# Fitting a helical minibinder to RecX

The site on regulatory protein RecX, from Xanthomonadaceae, posed a problem of mixed chemistry. Its helices carried long, charged side chains right beside small alanines, valines and threonines. A binder had to cover the nonpolar patches without stranding the neighbouring charges away from water or a partner.

Target sequence: MKKTTLSKREVSAAIGADGPPIIAAEHDDTGAEDAPVSSRRQRREVTPAQRALALLVRREHSRPELQRKLVVRGISDEDAAAAVETMAGAGWQDDRRFAAGLARARAMNGYGPVRIEAELATHGLPADVVTAAFHALEEDGESDWPARALDLLERRFDAGQLAADPAARRKAGDYLLRRGFGAEVLRTAIRQFCGR

The starting design was a 92-residue minibinder: MEKEEKEKAKKIFEEIEKKMNELGEIAKALLNLKRSENLSKEQRKILKDLAIKILRQMFEIDDIYDFLQDKFGIEVPPDNYWEILIIIIRSQ

Modelled complex:
Amino acid sequence: MKKTTLSKREVSAAIGADGPPIIAAEHDDTGAEDAPVSSRRQRREVTPAQRALALLVRREHSRPELQRKLVVRGISDEDAAAAVETMAGAGWQDDRRFAAGLARARAMNGYGPVRIEAELATHGLPADVVTAAFHALEEDGESDWPARALDLLERRFDAGQLAADPAARRKAGDYLLRRGFGAEVLRTAIRQFCGR
Amino acid sequence: MEKEEKEKAKKIFEEIEKKMNELGEIAKALLNLKRSENLSKEQRKILKDLAIKILRQMFEIDDIYDFLQDKFGIEVPPDNYWEILIIIIRSQ
């Protein structure tokens, strides 16, 4: 039986988080006044880098997103930026992996490329990173946007109704447009749905 | 009974649509400001950060739209506010 997550333990071993010595020194936030016993509140030395890594273990983050979350948690802008740079330099944070993962997640949830590009834009990702994310979808066979739009139509609309009623076709086009499919893709999908 | 739930959903939709339209008007105002002024580098960053925050709220509203449409068949018109905000976010 494999571990449920890719490896809380594997990641822990890579950063020395196994056992109390390394991570426990920073994880000793038990605050138990009772015991100088196992962990001390004074060893609240969870560094910004360790906090950043804890976030990344849960999922990929873009650089701006990771920095923002650290700042929200009370870390200075400078310390947050340095932690993000450390994570990126060590390969734990990677904008290309983040963008590819986001694009895939949205495509799987029935969102089109216009929506995906818009979401990636909120992360300030450069054009080559965005292009690489769509290329990764193509390599995985996940970028047939007319087929994805057609699947949405099949689940939500009646082909006979769309074929017969211009108002129904307009409603379907509005739905696909809101889902982030461009005009050419949605027209292709509706034509195929009605004509086939 | 289901008629009562659909009526409540329509009221929720009207509130969310009003919010989306308000965000859209703000997006248009930000674009006009960006185009009409010689903004400093700092001011451009502030505009970009605002545009990102608004776009994220629009994504949250879109998720609510999807739920309302799927559950109650409420027709949701399209908008192009995303494109306005993308222009602001991607430009220097």

Every structure and binding outcome here was predicted by computation, and none was measured. Each step made one or more swaps in the binder and was compared with the parent, the best design up to that point.

## 1. R35K

The R35K swap scored above the starting design and became the parent. Neither arginine nor lysine at this position in the binder's first helix had a steady contact with RecX. The pose shifted, but the contacts did not explain the gain.

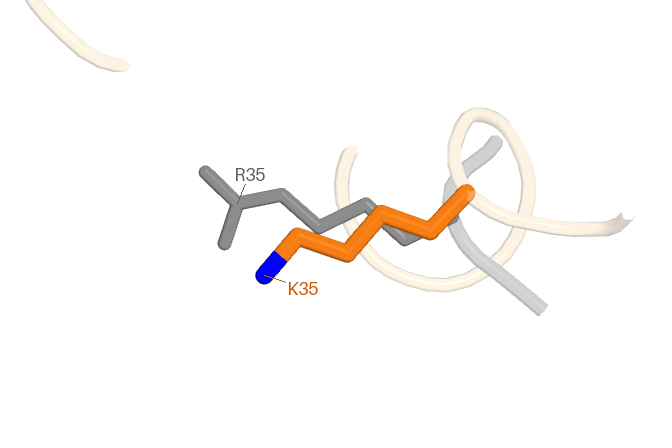
R35K is shown with the old binder laid onto the new pose and no target residue near enough to draw; close-ups colour the old side chain gray, the new one orange and target residues blue. Dashes in these pictures mark polar contacts in a single prediction; the discussion ignores those that don't recur across predictions.

## 2. K53I

With K53I, predicted binding was reduced, and the swap was dropped. Position 53, in the second helix, made no lasting target contact before or after, although the pose moved. Isoleucine removed a charge and added a nonpolar group that found no partner, but the cause of the loss remained unclear.

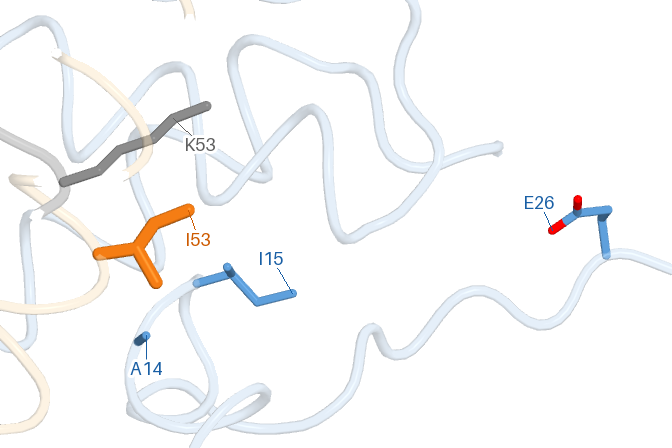
K53I is shown with target residues Ala14, Ile15 and Glu26.

## 3. L55I, Q69E, N80G

Together, L55I, Q69E and N80G scored below the parent and were discarded. In the second helix, Ile55 lay against the target's Ala118 and Thr122 as leucine had, while Glu69 lost the hydrogen bond that glutamine had made to the target's Arg178. Loop position 80 had no steady contact in either form.

In the shifted pose, the binder's Trp82 gained packing and a backbone hydrogen bond with Arg178, but its Asp63 and Asp70 lost polar links to the target's Tyr111 and Arg156. No single swap could be blamed.

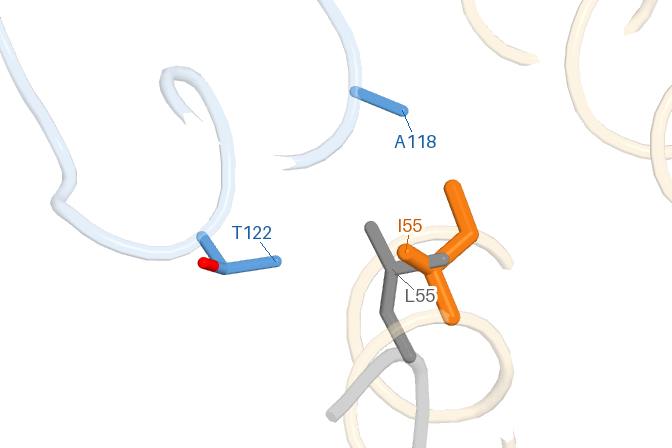
L55I is shown with target residues Ala118 and Thr122.

## 4. V76P

V76P left predicted binding essentially unchanged, so the parent stayed. In the loop between the second and third helices, proline rested against the target's Arg178 just as valine had, suggesting that either compact nonpolar side chain would serve. Elsewhere the binder gained packing on the target's Ile15 and Thr122 and lost a hydrogen bond to Tyr111.

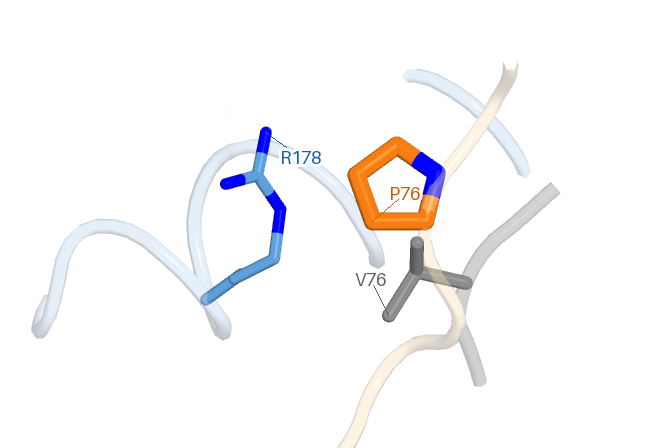
V76P is shown with target residue Arg178.

## 5. F59W, E60Q, Q69M

The second-helix swaps F59W, E60Q and Q69M reduced predicted binding and were not kept. Phe59 had lain across the target's Arg115, Ala118 and Glu119, and tryptophan extended that footprint to Thr122. Gln60 lost a faint contact with the target's Ile23, and Met69 exchanged the hydrogen bond to Arg178 for packing on Arg156.

The binder's Leu55 also came off Thr122, and its Asp63 lost a salt bridge to Arg115. The larger ring may have displaced its neighbours, though the other swaps could equally have mattered.

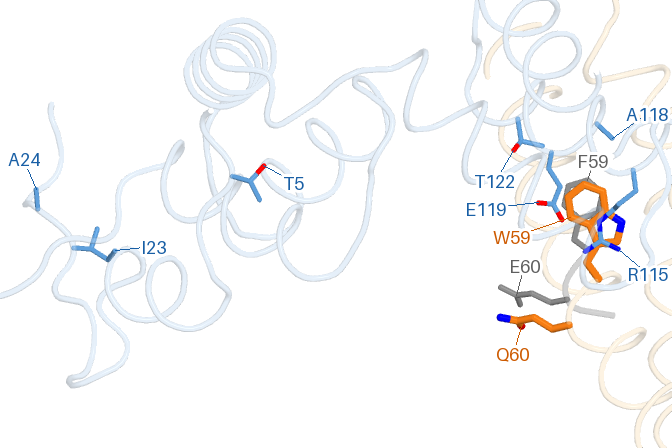
F59W and E60Q are shown with target residues including Ile23, Arg115, Ala118, Glu119 and Thr122.

## 6. P78G

Predicted binding improved with P78G, which was carried forward. Proline in the binder's loop had pressed against the target's Asp174, whereas glycine only grazed Asp174, Leu177 and Arg178. The binder's Gln57 also picked up the target's Ile23. With no side chain and more backbone freedom, glycine may have let the loop settle more comfortably along this target helix.

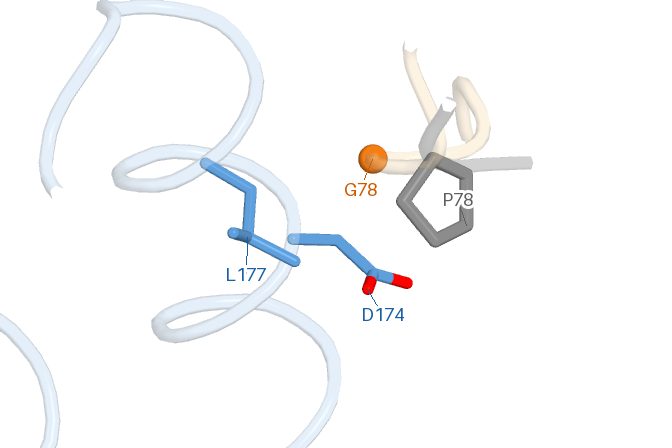
P78G is shown with target residues Asp174 and Leu177.

## 7. E60R

E60R scored level with the parent and was not adopted. Glu60, in the second helix, had touched the target's Ile22; arginine found no steady partner, and the binder's Gln57 slipped off Ile23. Since even a charge reversal made little difference, these contacts with a target loop seemed to contribute little.

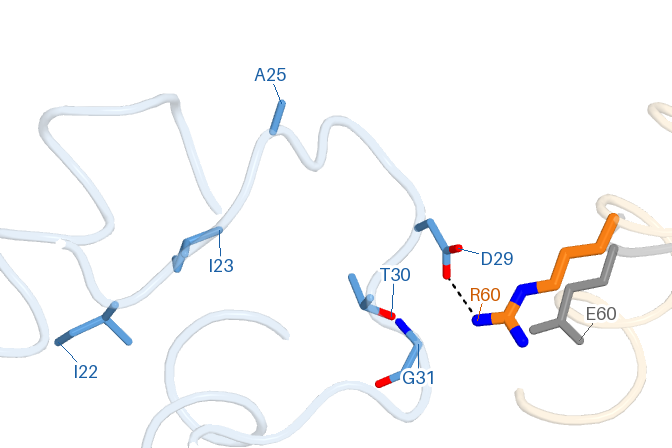
E60R is shown with target residues including Ile22, Ile23 and Asp29.

## 8. I12A, I64Q, E75D

After I12A, I64Q and E75D, predicted binding was about the same, and the parent was retained. Ala12 in the first helix gave up packing on the target's Val11, Gln64 in the second lost a glancing contact with Ala14, and the binder's Gln57 left Ile23. In the loop, the shorter Asp75 still reached the target's Lys171 and preserved the salt bridge. The lost nonpolar contacts appeared dispensable, unless opposing effects had cancelled.

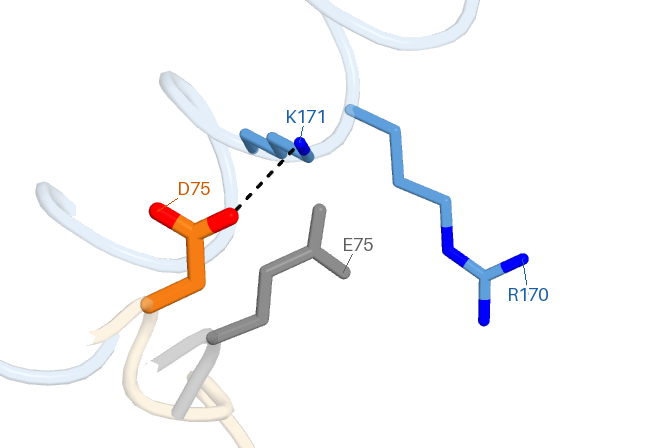
E75D is shown with target residues Arg170 and Lys171.

## 9. I86L

The I86L variant scored below the parent and was set aside. Ile86, in the third helix, had packed against the target's Glu117 and Ala118, but leucine kept only Ala118. The binder's Ile89 also lost the target's Ala121, a change apparently not offset by a new hydrogen bond from its Asp66 to Tyr111. Leucine has the same volume but branches farther from the backbone, so shape probably mattered here.

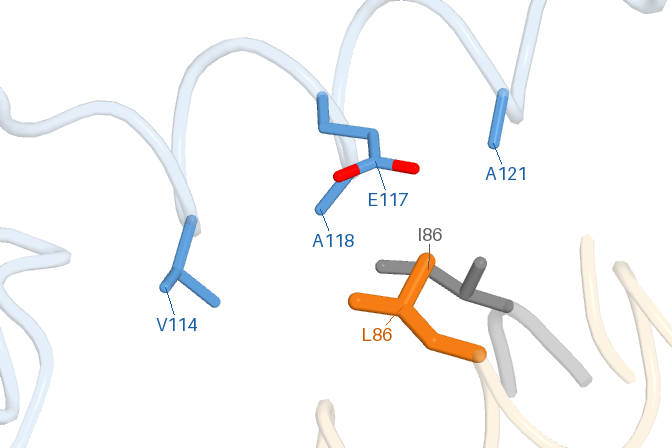
I86L is shown with target residues Val114, Glu117, Ala118 and Ala121.

## 10. G78A

G78A reduced predicted binding, so glycine stayed. Alanine restored firm contact with the target's Asp174 in place of glycine's light touch along that helix. The binder's Asp66 gained a hydrogen bond to the target's Tyr111, while its Gln57 lost Ile23. Even a methyl group seemed enough to crowd or stiffen the loop.

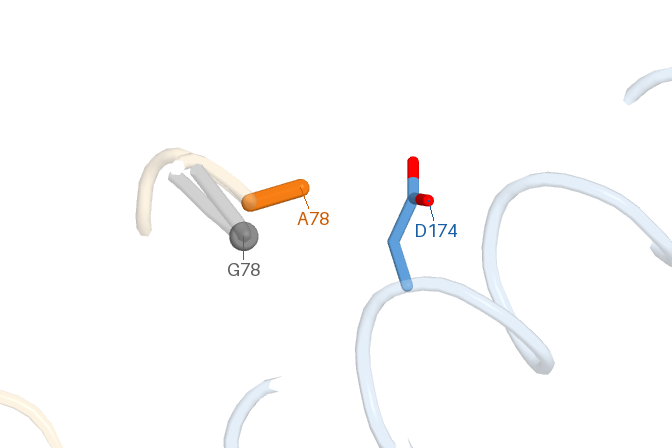
G78A is shown with target residue Asp174, the old binder laid onto the new pose.

## 11. E60K, F67Y, G78P

Combining E60K, F67Y and G78P gave a design that scored below the parent and went no further. In the second helix, Lys60 lost the target's Ile22 and Tyr67 lost Leu6, while the binder's Gln57 again left Ile23. Pro78 leaned on the target's Asp174 and Leu177. Restoring proline undid the gain of step 6 at that position and was a plausible cause, though the other swaps were not cleared.

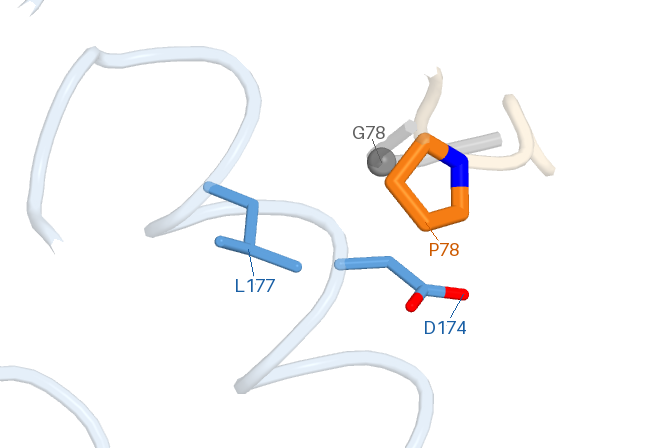
G78P is shown with target residues Asp174 and Leu177.

## 12. L55I, D62N, R90Y

L55I, D62N and R90Y improved predicted binding, and all three entered the parent. Ile55 kept leucine's contacts with the target's Ala118 and Thr122. Asn62, also in the second helix, traded a salt bridge with the target's Arg115 for packing on Arg178, which the binder's Trp82 now touched too.

Near the end of the third helix, Arg90 had paired with the target's Glu117. Tyrosine instead covered Ala121 and Ala127 and hydrogen-bonded to the backbone of Leu125. A ring with a polar tip suited this patch of methyl groups beside an accessible backbone, but its share of the gain was not isolated.

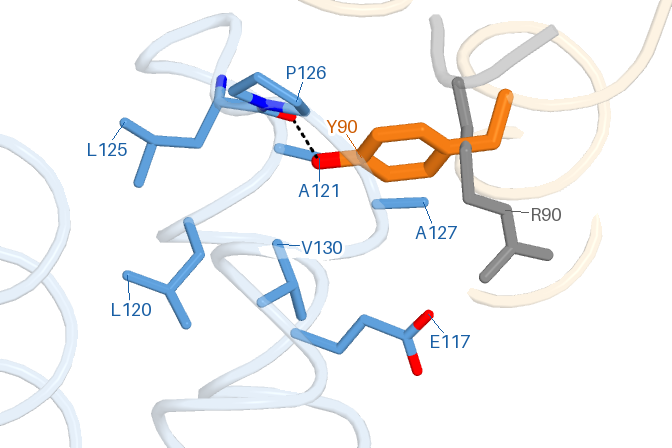
R90Y is shown with target residues including Glu117, Ala121, Leu125 and Ala127.

## 13. N62S, Y65F, E83K

Predicted binding fell sharply with N62S, Y65F and E83K, and the set was rejected. In the parent, Asn62 and Tyr65 of the second helix had both packed against the target's Arg178, and Glu83 of the third had brushed Val114. The variant could not be placed reliably on RecX, so its contacts were unknown. Altering the neighbours of Arg178 or adding a positive charge to an arginine-rich interface might each have contributed.

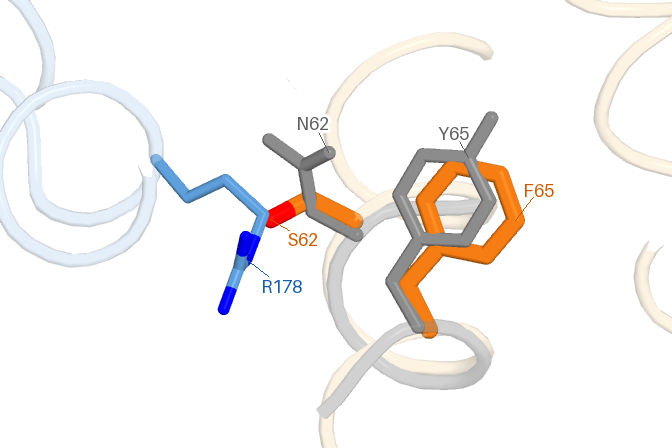
N62S and Y65F are shown with target residue Arg178, the variant laid onto the parent's pose.

## 14. F59Y

F59Y scored far below the parent, and phenylalanine was kept. Tyrosine still lay against the target's Arg115 and Glu119 and added a hydrogen bond to the Arg115 backbone, but it lost Ala118. As the pose shifted, the binder's Pro77 and Asn80 lost hydrogen bonds to the target's Arg178 and Leu177, and its Trp82 came off Arg178. Accommodating the hydroxyl may have pulled the binder out of register across the site.

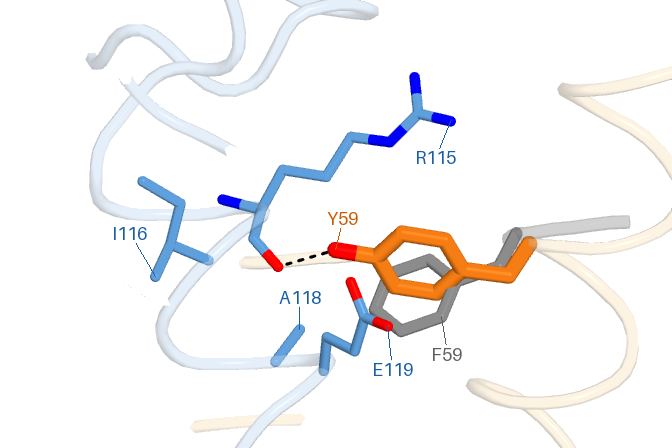
F59Y is shown with target residues Arg115, Ile116, Ala118 and Glu119, the old binder laid onto the new pose.

## 15. D70G

With D70G, predicted binding was effectively unchanged, and the parent stood. The swap removed a salt bridge between the binder's second helix and the target's Arg156 without moving the pose. That pair seemed to add little, as is common when water competes for both charges.

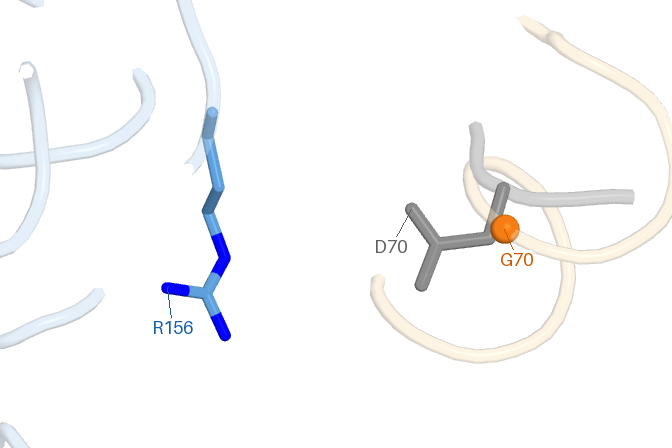
D70G is shown with target residue Arg156.

## 16. I86R

I86R greatly reduced predicted binding and was discarded. Arginine retained contact with the target's Glu117 and Ala118 and added a salt bridge to Glu117, while the binder's Asp63 gained polar links to Tyr111 and Arg115. However, the binder's Ile55 left Ala118, and its Asn80 and Tyr90 lost their hydrogen bonds to the target backbone. As with leucine in step 9, replacing isoleucine seemed to disturb the surrounding fit.

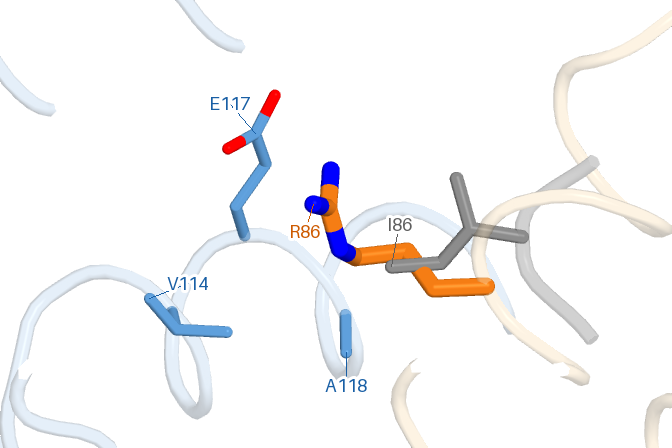
I86R is shown with target residues Val114, Glu117 and Ala118, the old binder laid onto the new pose.

## 17. G78A

Made on the newer parent, G78A scored far below it and was again dropped. Alanine pressed on the target's Asp174 and Leu177, which glycine had only skimmed, and the binder's Trp82 lost contact with the target's Gly180. This reinforced the inference that the loop needed glycine's small size or flexibility.

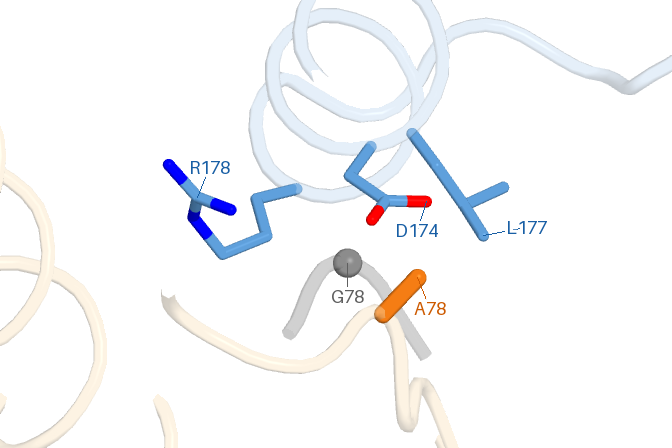
G78A is shown with target residues Asp174, Leu177 and Arg178.

## 18. Q57E, Q69E, D70E

The second-helix swaps Q57E, Q69E and D70E scored above the parent and were carried forward. Glu57 lightly touched the target's Thr4 and Thr5, where glutamine had no steady contact. Glu69 turned a hydrogen bond with the target's Arg178 into a salt bridge, and Glu70 let go of Arg156. The binder's Lys8 and Ile12 gained packing on the target's Ile15, and its Phe67 on Val11.

An acid beside Arg178 made chemical sense, but Q69E had formed no such bridge in step 3 and was never tried alone. The gain belonged to the set.

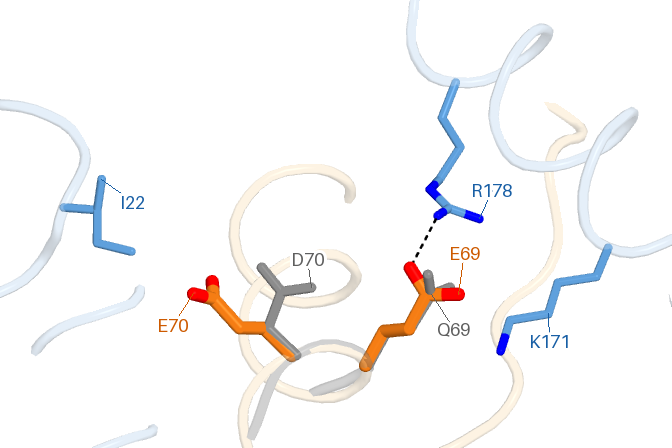
Q69E and D70E are shown with target residues Ile22, Lys171 and Arg178, the old binder laid onto the new pose.

## What the predictions favor against RecX

The design from step 18 was the best overall, scoring far above the start with a confidently predicted interface. It carried R35K, L55I, Q57E, D62N, Q69E, D70E, P78G and R90Y.

Final sequence: MEKEEKEKAKKIFEEIEKKMNELGEIAKALLNLKKSENLSKEQRKILKDLAIKIIREMFEINDIYDFLEEKFGIEVPGDNYWEILIIIIYSQ

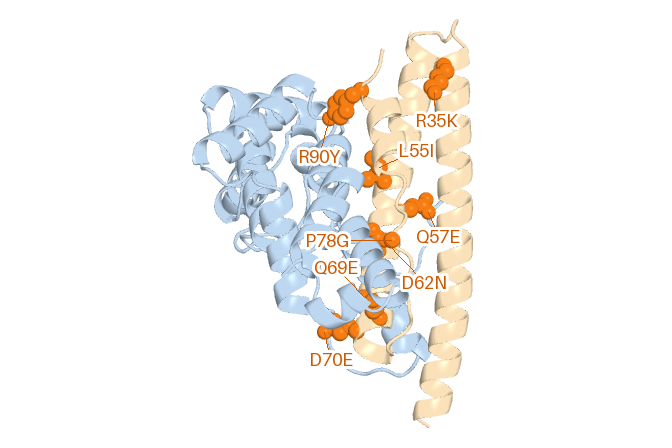
The final complex is shown with the target pale blue, the binder pale orange and side chains that differ from the start as orange spheres.

The predictions favored close nonpolar packing along the target helix running through Val114, Ala118, Ala121 and Thr122. The binder covered it with Ile52, Ile55, Phe59, Trp82, Ile86 and Ile89. Position 59 did best as phenylalanine and position 86 as isoleucine, while both leucine and isoleucine appeared workable at 55. Tyr90, part of a favorable set, extended the cover to the target's Ala127 and bonded to the Leu125 backbone.

The other focus was the target's Arg178. The binder's Tyr65, Val76 and Trp82 packed against it, Asp66 and Glu69 paired with its charge, and the backbone at 76 and 77 supplied hydrogen bonds. The same loop bonded to the target's Leu177 through Asn80 and did best with glycine at 78. Nonpolar binder residues, including Ile12, Ile64 and Phe67, also met the target's N-terminal segment, though the evidence for their importance was weaker.

The predictions argued against a side chain at binder position 78, a hydroxyl on the ring at 59, and leucine or arginine at 86. They gave little reason to preserve the salt bridge to the target's Arg156, and none to add a polar bond at the expense of the surrounding fit.